# Fitting a nanobody to a helical site on a DUF413 protein

An isoleucine, flanked by a glutamine and a tyrosine, adds a branched, oily side chain to one helix of the target, a DUF413 domain-containing protein from Oceanospirillales. The binder for this mostly helical site is a nanobody of 124 residues.

Target sequence: MSQIQAKSFETSKKFFDDANFPRGFQRSGDFTRQQADILENMGDALKSLHEGTREAATDEEVRFVDFCQQKLEPINAVERAWAAYCKALARKQIYFTASSSASEADYENTETDD

Starting nanobody: EVQLVESGGGVVQPGGSLRLSCAASGFTYVAAVSEWVRQAPGKGPEWVSSIIVLSNEIWYADSVKGRFTISRDNSKNTLYLQMNSLRPEDTALYYCARGGFLGGFLRGRTFDYSSQGTLVTVSS

This is the structural model for those sequences.
Amino acid sequence: MSQIQAKSFETSKKFFDDANFPRGFQRSGDFTRQQADILENMGDALKSLHEGTREAATDEEVRFVDFCQQKLEPINAVERAWAAYCKALARKQIYFTASSSASEADYENTETDD
Amino acid sequence: EVQLVESGGGVVQPGGSLRLSCAASGFTYVAAVSEWVRQAPGKGPEWVSSIIVLSNEIWYADSVKGRFTISRDNSKNTLYLQMNSLRPEDTALYYCARGGFLGGFLRGRTFDYSSQGTLVTVSS
Repeated sequence: MSQIQAKSFETSKKFFDDANFPRGFQRSGDFTRQQADILENMGDALKSLHEGTREAATDEEVRFVDFCQQKLEPINAVERAWAAYCKALARKQIYFTASSSASEADYENTETDD
Repeated sequence: EVQLVESGGGVVQPGGSLRLSCAASGFTYVAAVSEWVRQAPGKGPEWVSSIIVLSNEIWYADSVKGRFTISRDNSKNTLYLQMNSLRPEDTALYYCARGGFLGGFLRGRTFDYSSQGTLVTVSS
């Protein structure tokens, strides 16, 4: 009820990441339907808060920033969706780094594939 | 402005151990991945290990698996690399790096060498 008055994570545009998720979030296999919806609708705000280019203005946004700085564990759907996004993106970054090394070590990950 | 300052390098005998540290300051955000990279004399950079910050998932190059351990201290924003059973081929300049994850949703990851590097020499 009162949360409607100070809407958290407002943004005027949908969030996309075509470079890393060319078929969108929902069809990537990395996210639940709910997580994909959160990313599309709030992702621009979440990114700005995480990067520090947008100041947190609500208690939920303050908590989100603290979660991004690893001061807090995730407790809600928004924080879990953003954690899933960062995890998926970091896996792609690590995979890219490993394949780009000049001396190229044999890459074997015991935990993750694309 | 972000600064990464590493320490802990030196000269050790084969089979010895060293612990590298990389303290970060000036962050406006926490990058999604933190990494160690090394560059041996006369060679290009070689990825060593990564940790995914928000999930603590850890990855190693095959050449160091079982001998090196990456870790973080969240309260100090410090990255560590414990290196055991060191070999002469581990001799290199070691860098800590942060990806350009949230600085841009790039088609590939920007590999940022923001630290000066600390020399590890493994020789008899």

Every structure and binding outcome here comes from computation rather than measurement. Residues are numbered sequentially along each chain, not by an antibody scheme. Each trial alters the working design, meaning the best so far, and is compared with it.

## S50T and F111L

Does the variant with S50T and F111L improve predicted binding?

Result: No, it ranks lower.

Binder position 50, at the edge of CDR2, gains a methyl group, while position 111 in CDR3 loses its aromatic ring. Neither the start nor the variant can be placed reliably on the target, so contacts cannot explain the difference.

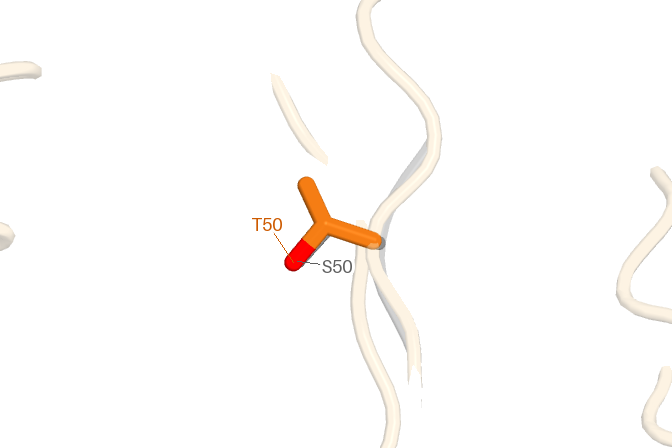
S50T is overlaid with the old side chain gray and the new one orange; target residues, blue in other close-ups, are too distant to appear. Dashes in these pictures mark polar contacts in a single prediction; a bond that most other predictions lack is treated as absent in the text.

## V53L

How should V53L rank against the working design?

Result: Above it, with better predicted binding.

The nanobody now takes a credible pose, with a backbone hydrogen bond linking Leu53 in CDR2 to the target's Gln70. Leucine branches farther from the main chain than valine, which may let the loop settle into a suitable shape. V53L is carried forward.

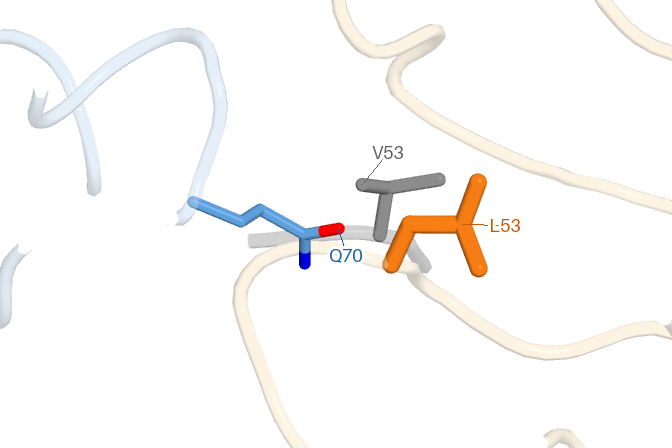
V53L is shown beside the target's Gln70.

## Y29F

Could Y29F strengthen the nanobody's hold on the target?

Result: No, it is predicted to weaken binding here.

Tyr29 in CDR1 rests against the target's His50 and Glu51. Phenylalanine lacks only the hydroxyl, yet the pose becomes uncertain. That polar group may help in this particular arrangement, and the working design keeps it.

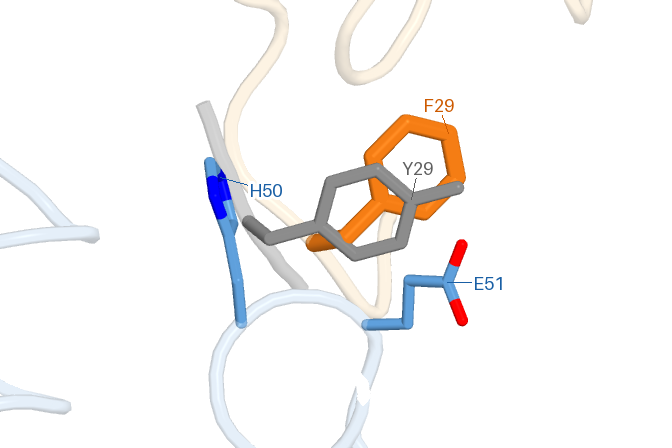
Y29F is shown with the target's His50 and Glu51.

## I52P

Is I52P an improvement in modelled binding?

Result: No, it is a large regression.

Ile52 in CDR2 lies against the target's Ala90 and Ile94, a nonpolar patch spanning one helical turn. With proline, no dependable pose remains. Proline probably both spoils this packing and constrains the backbone.

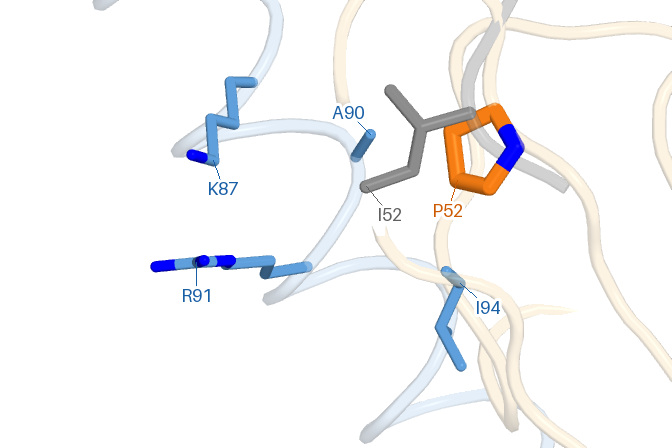
I52P is overlaid near the target's Lys87, Ala90, Arg91 and Ile94.

## L53I

Where does L53I stand relative to the working design?

Result: Far below it in predicted binding.

Leu53 has the backbone hydrogen bond with the target's Gln70, whereas the isoleucine variant cannot be docked convincingly. Isoleucine and valine both branch next to the backbone and both trail leucine, suggesting that shape matters more here than hydrophobicity.

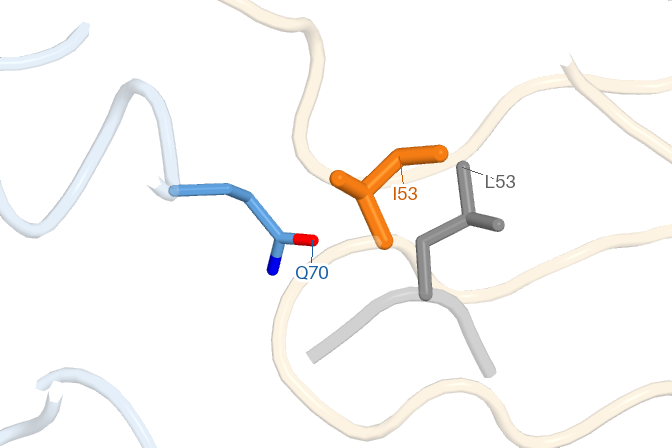
L53I appears next to the target's Gln70.

## V33E and T110I

Could V33E with T110I boost binding?

Result: No, predicted binding falls sharply.

Val33 in CDR1 sits against the target's Gln93 and Ile94, and Thr110 in CDR3 has a backbone hydrogen bond with that same glutamine. The variant has no reliable pose. Burying a charge beside isoleucine could be costly, but either replacement may be responsible.

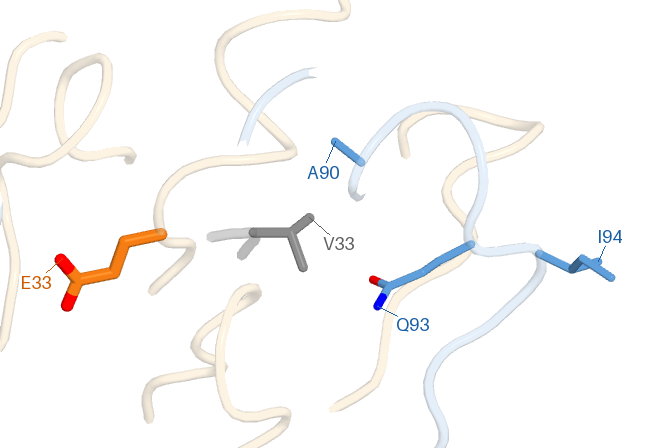
V33E is shown with the target's Ala90, Gln93 and Ile94.

## F105L and L106K

Do F105L and L106K together improve binding?

Result: Yes, an improvement is predicted.

In CDR3, Phe105 has no consistent partner and Leu106 leans on the target's Gln93. Afterward, Leu105 grazes the target's Asn20 and Gln93, and Lys106 its Ala19 and Asn20. Elsewhere, binder Leu54 trades packing against the target's Gln70 for Phe67, a more hydrophobic match that may explain the gain. Both replacements are kept, though neither can be credited alone.

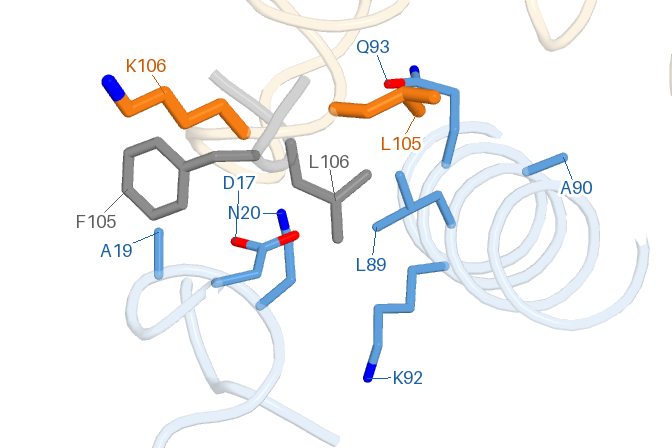
F105L and L106K appear with the target's Asp17, Ala19, Asn20, Leu89, Ala90, Lys92 and Gln93.

## I52T and K106L

How does the variant with I52T and K106L rank?

Result: Far below the working design in computed binding.

Threonine puts a smaller, polar group where Ile52 meets the target's Ala90 and Ile94. Leucine returns where Lys106 brushes the target's Ala19 and Asn20. The pose becomes unreliable, plausibly through poorer packing at position 52, although the two effects are not separated.

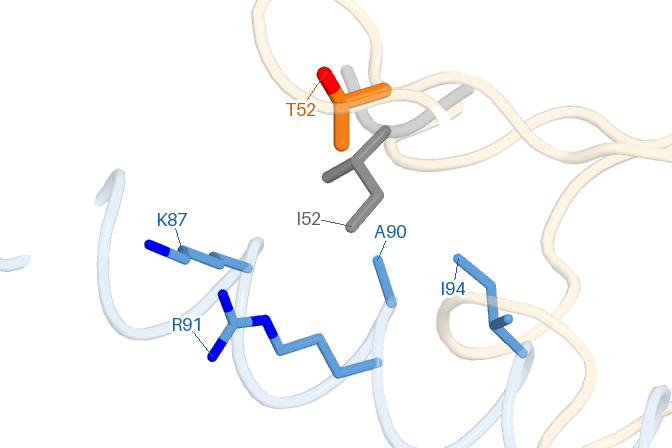
I52T is overlaid near the target's Lys87, Ala90, Arg91 and Ile94.

## N56S and L105G

Might N56S and L105G tighten binding?

Result: No, much weaker binding is expected.

Asn56 in CDR2 only skims the target's Gln70, as Leu105 does its Asn20 and Gln93. Such light contacts do not explain why the variant loses a clear pose. Glycine might make CDR3 too flexible.

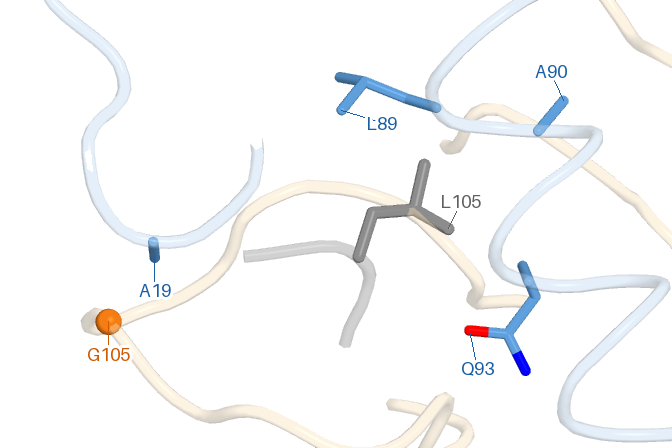
L105G is overlaid near the target's Ala19, Leu89, Ala90 and Gln93.

## W59K

Does W59K make a better predicted binder?

Result: No, it is a regression.

Trp59, on the strand leaving CDR2, covers the target's Arg91, Ile94 and Tyr95. With lysine, the placement is uncertain. A thin, flexible chain probably cannot replace the broad ring, and it brings positive charge near the arginine.

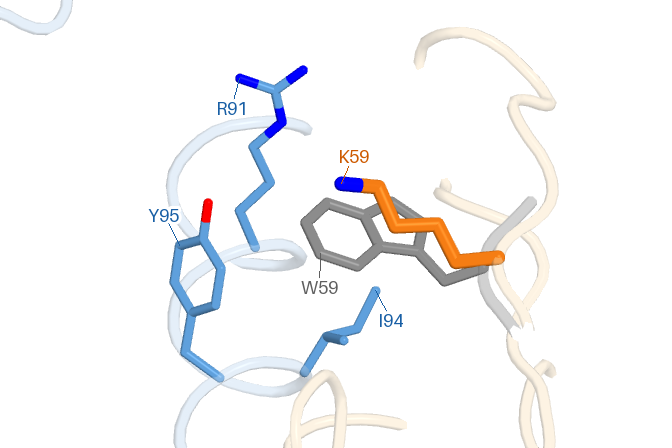
W59K is overlaid beside the target's Arg91, Ile94 and Tyr95.

## L54Q and G104T

Where should L54Q with G104T be ranked?

Result: Below the working design in predicted binding.

Leu54 in CDR2 nestles against the target's Phe67, Cys68 and Cys86, while glutamine keeps only Phe67. In CDR3, Thr104 grazes the target's Asn20, where glycine has no lasting contact. Binder Tyr29 gains the target's Gly52, but binder Glu35 loses its hydrogen bond and packing with Thr97. The losses seem to outweigh the gains, whichever replacement causes them.

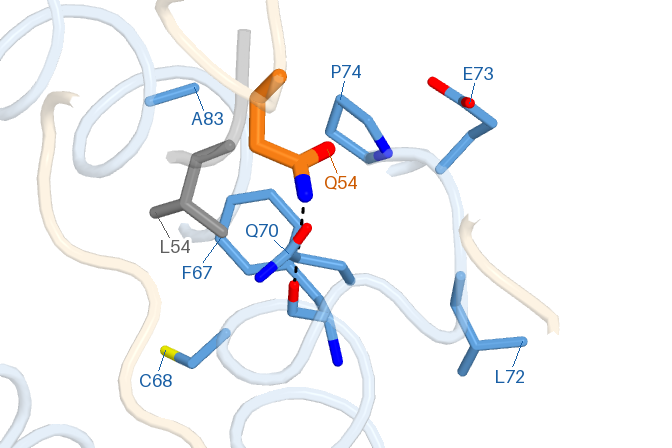
L54Q appears among target residues including Phe67, Cys68, Gln70 and Ala83.

## I52D and E57R

Could I52D and E57R raise affinity?

Result: No, predicted binding drops steeply.

Aspartate brings charge to the target's Ala90 and Ile94, where Ile52 packs. Arginine reverses the charge of binder Glu57, which forms salt bridges with the target's Lys87 and Arg91. No trustworthy pose remains, and either mismatch could account for that.

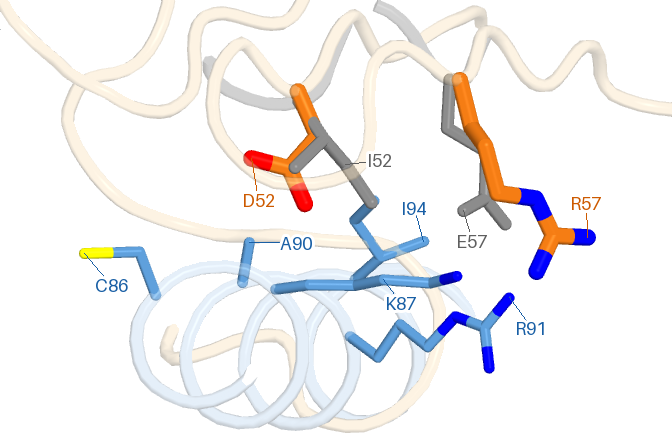
I52D and E57R are overlaid near the target's Cys86, Lys87, Ala90, Arg91 and Ile94.

## F111Y

Does F111Y represent a gain in binding?

Result: No, a large loss is predicted.

Binder Phe111 presses on the target's Thr97, while the tyrosine variant has no settled placement. The added hydroxyl may lack room or a hydrogen-bonding partner.

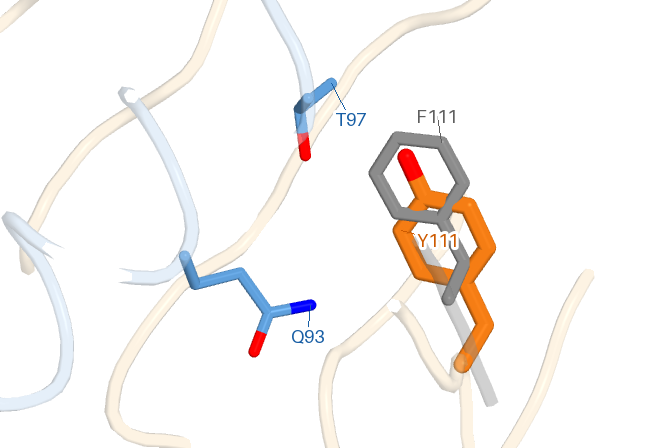
F111Y is shown with the target's Gln93 and Thr97.

## T28F

How does T28F compare with the working design?

Result: It ranks far lower in modelled binding.

Thr28 in CDR1 makes only glancing contact with the target's Glu51, yet phenylalanine leaves the pose in doubt. That contact explains little, though a bulky ring might disturb the loop.

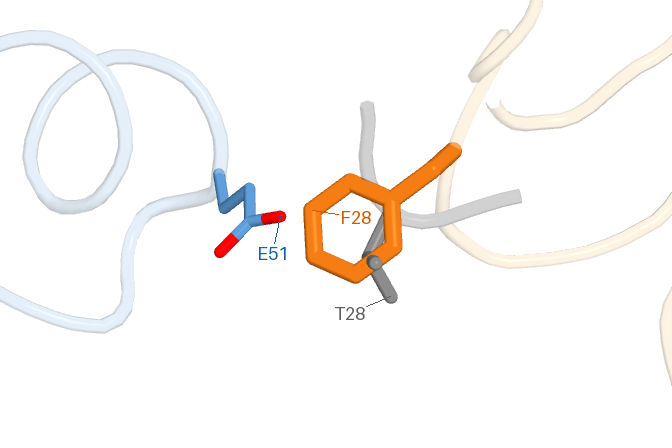
T28F is overlaid beside the target's Glu51.

## V30Y

Might V30Y strengthen binding?

Result: No, binding is expected to weaken.

Val30 in CDR1 lightly touches the target's His50, Cys68, Gln69 and Gln70. Tyrosine makes a backbone hydrogen bond with His50 and lies against Gln69, while binder Leu102 gains the target's Tyr85 and Leu89. These contacts do not explain the decline, a reminder that a fuller interface need not rank higher.

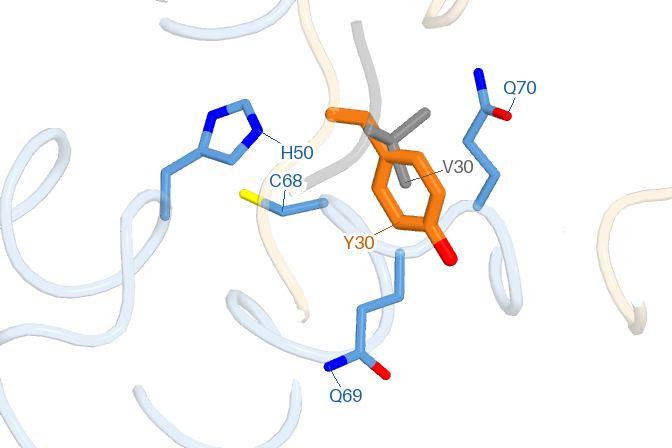
V30Y appears with the target's His50, Cys68, Gln69 and Gln70.

## A32L

Is A32L an improvement in binding?

Result: Yes, according to the prediction.

Ala32 in CDR1 scarcely reaches the target's Ala90, whereas leucine fits against its Cys86 and Leu89. Binder Tyr29 also gains a backbone hydrogen bond with the target's His50, and binder Val30 settles against Glu51. The longer side chain probably fills nonpolar space along the helix. A32L joins the working design.

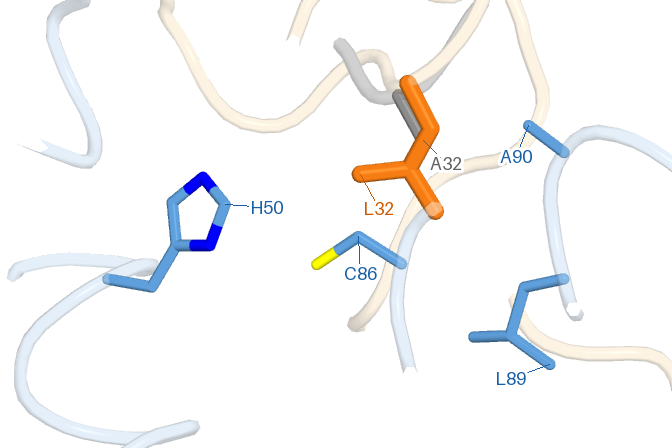
A32L is shown with the target's His50, Cys86, Leu89 and Ala90.

## Y29F and G99T

How should Y29F with G99T be ranked?

Result: Above the working design in predicted binding.

Tyr29 has a backbone hydrogen bond with the target's His50 and rests on its Gln69, while Phe29 has no stable partner. In CDR3, Thr99 meets the target's Gln93, where glycine makes no regular contact.

The pose shifts, bringing binder Val30, Val33 and Phe101 against the target's His50, Ala90 and Lys47, respectively. Binder Glu57 loses its salt bridge to the target's Lys87, and binder Leu102 leaves His50 and Glu51. Since Y29F alone ranks lower in an earlier background, G99T may drive the gain, but it is never tested alone. Both are kept.

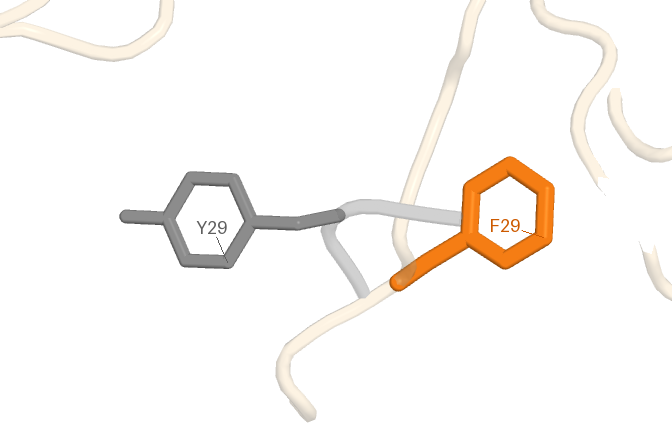
Y29F is overlaid, with no target residue near enough to draw.

## The resulting design

The best design overall carries Y29F, A32L, V53L, G99T, F105L and L106K. Its predicted binding is far better than the start's, and its interface is modelled with confidence.

Final nanobody: EVQLVESGGGVVQPGGSLRLSCAASGFTFVALVSEWVRQAPGKGPEWVSSIILLSNEIWYADSVKGRFTISRDNSKNTLYLQMNSLRPEDTALYYCARTGFLGGLKRGRTFDYSSQGTLVTVSS

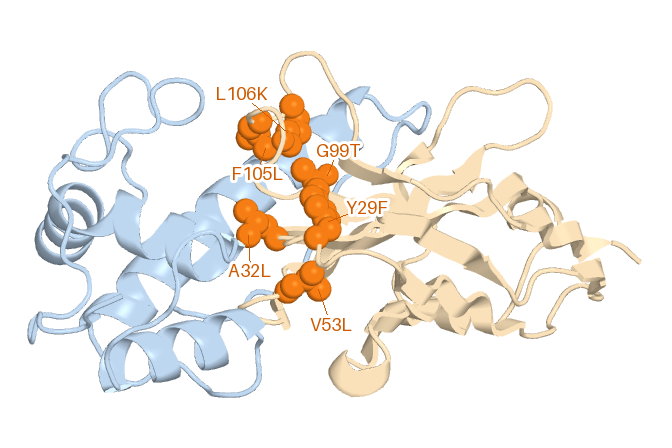
The whole complex shows the target in pale blue and the binder in pale orange, with side chains that differ from the start as orange spheres.

## What this target wants from a binder

The predictions favor hydrophobic cover for the helix around the target's Ile94, supplied by binder Val33, Trp47, Ile52 and Trp59, with small Ser50 alongside. Leucines at binder positions 32 and 54 extend that cover to the target's Cys86, Leu89, Phe67 and Cys68. Among the binder's aromatic rings, Phe101 lies against a patch including the target's His50, Trp82 and Tyr85, and Phe111 meets Thr97.

Polar partners surround this core. Binder Glu57 pairs with the target's Arg91, and binder Glu35 hydrogen bonds to Thr97. The target's Gln70 bonds with binder Arg72 and Asn74, while its Gln93 meets binder Thr99 and Thr110.

The predictions prefer leucine to valine or isoleucine at binder position 53. They disfavor proline at 52, lysine at 59, phenylalanine at 28, and tyrosine at 30 or 111. Less certainly, because the evidence comes from paired replacements, they argue against polar or charged side chains at 33, 52 and 54, positive charge at 57, and glycine at 105.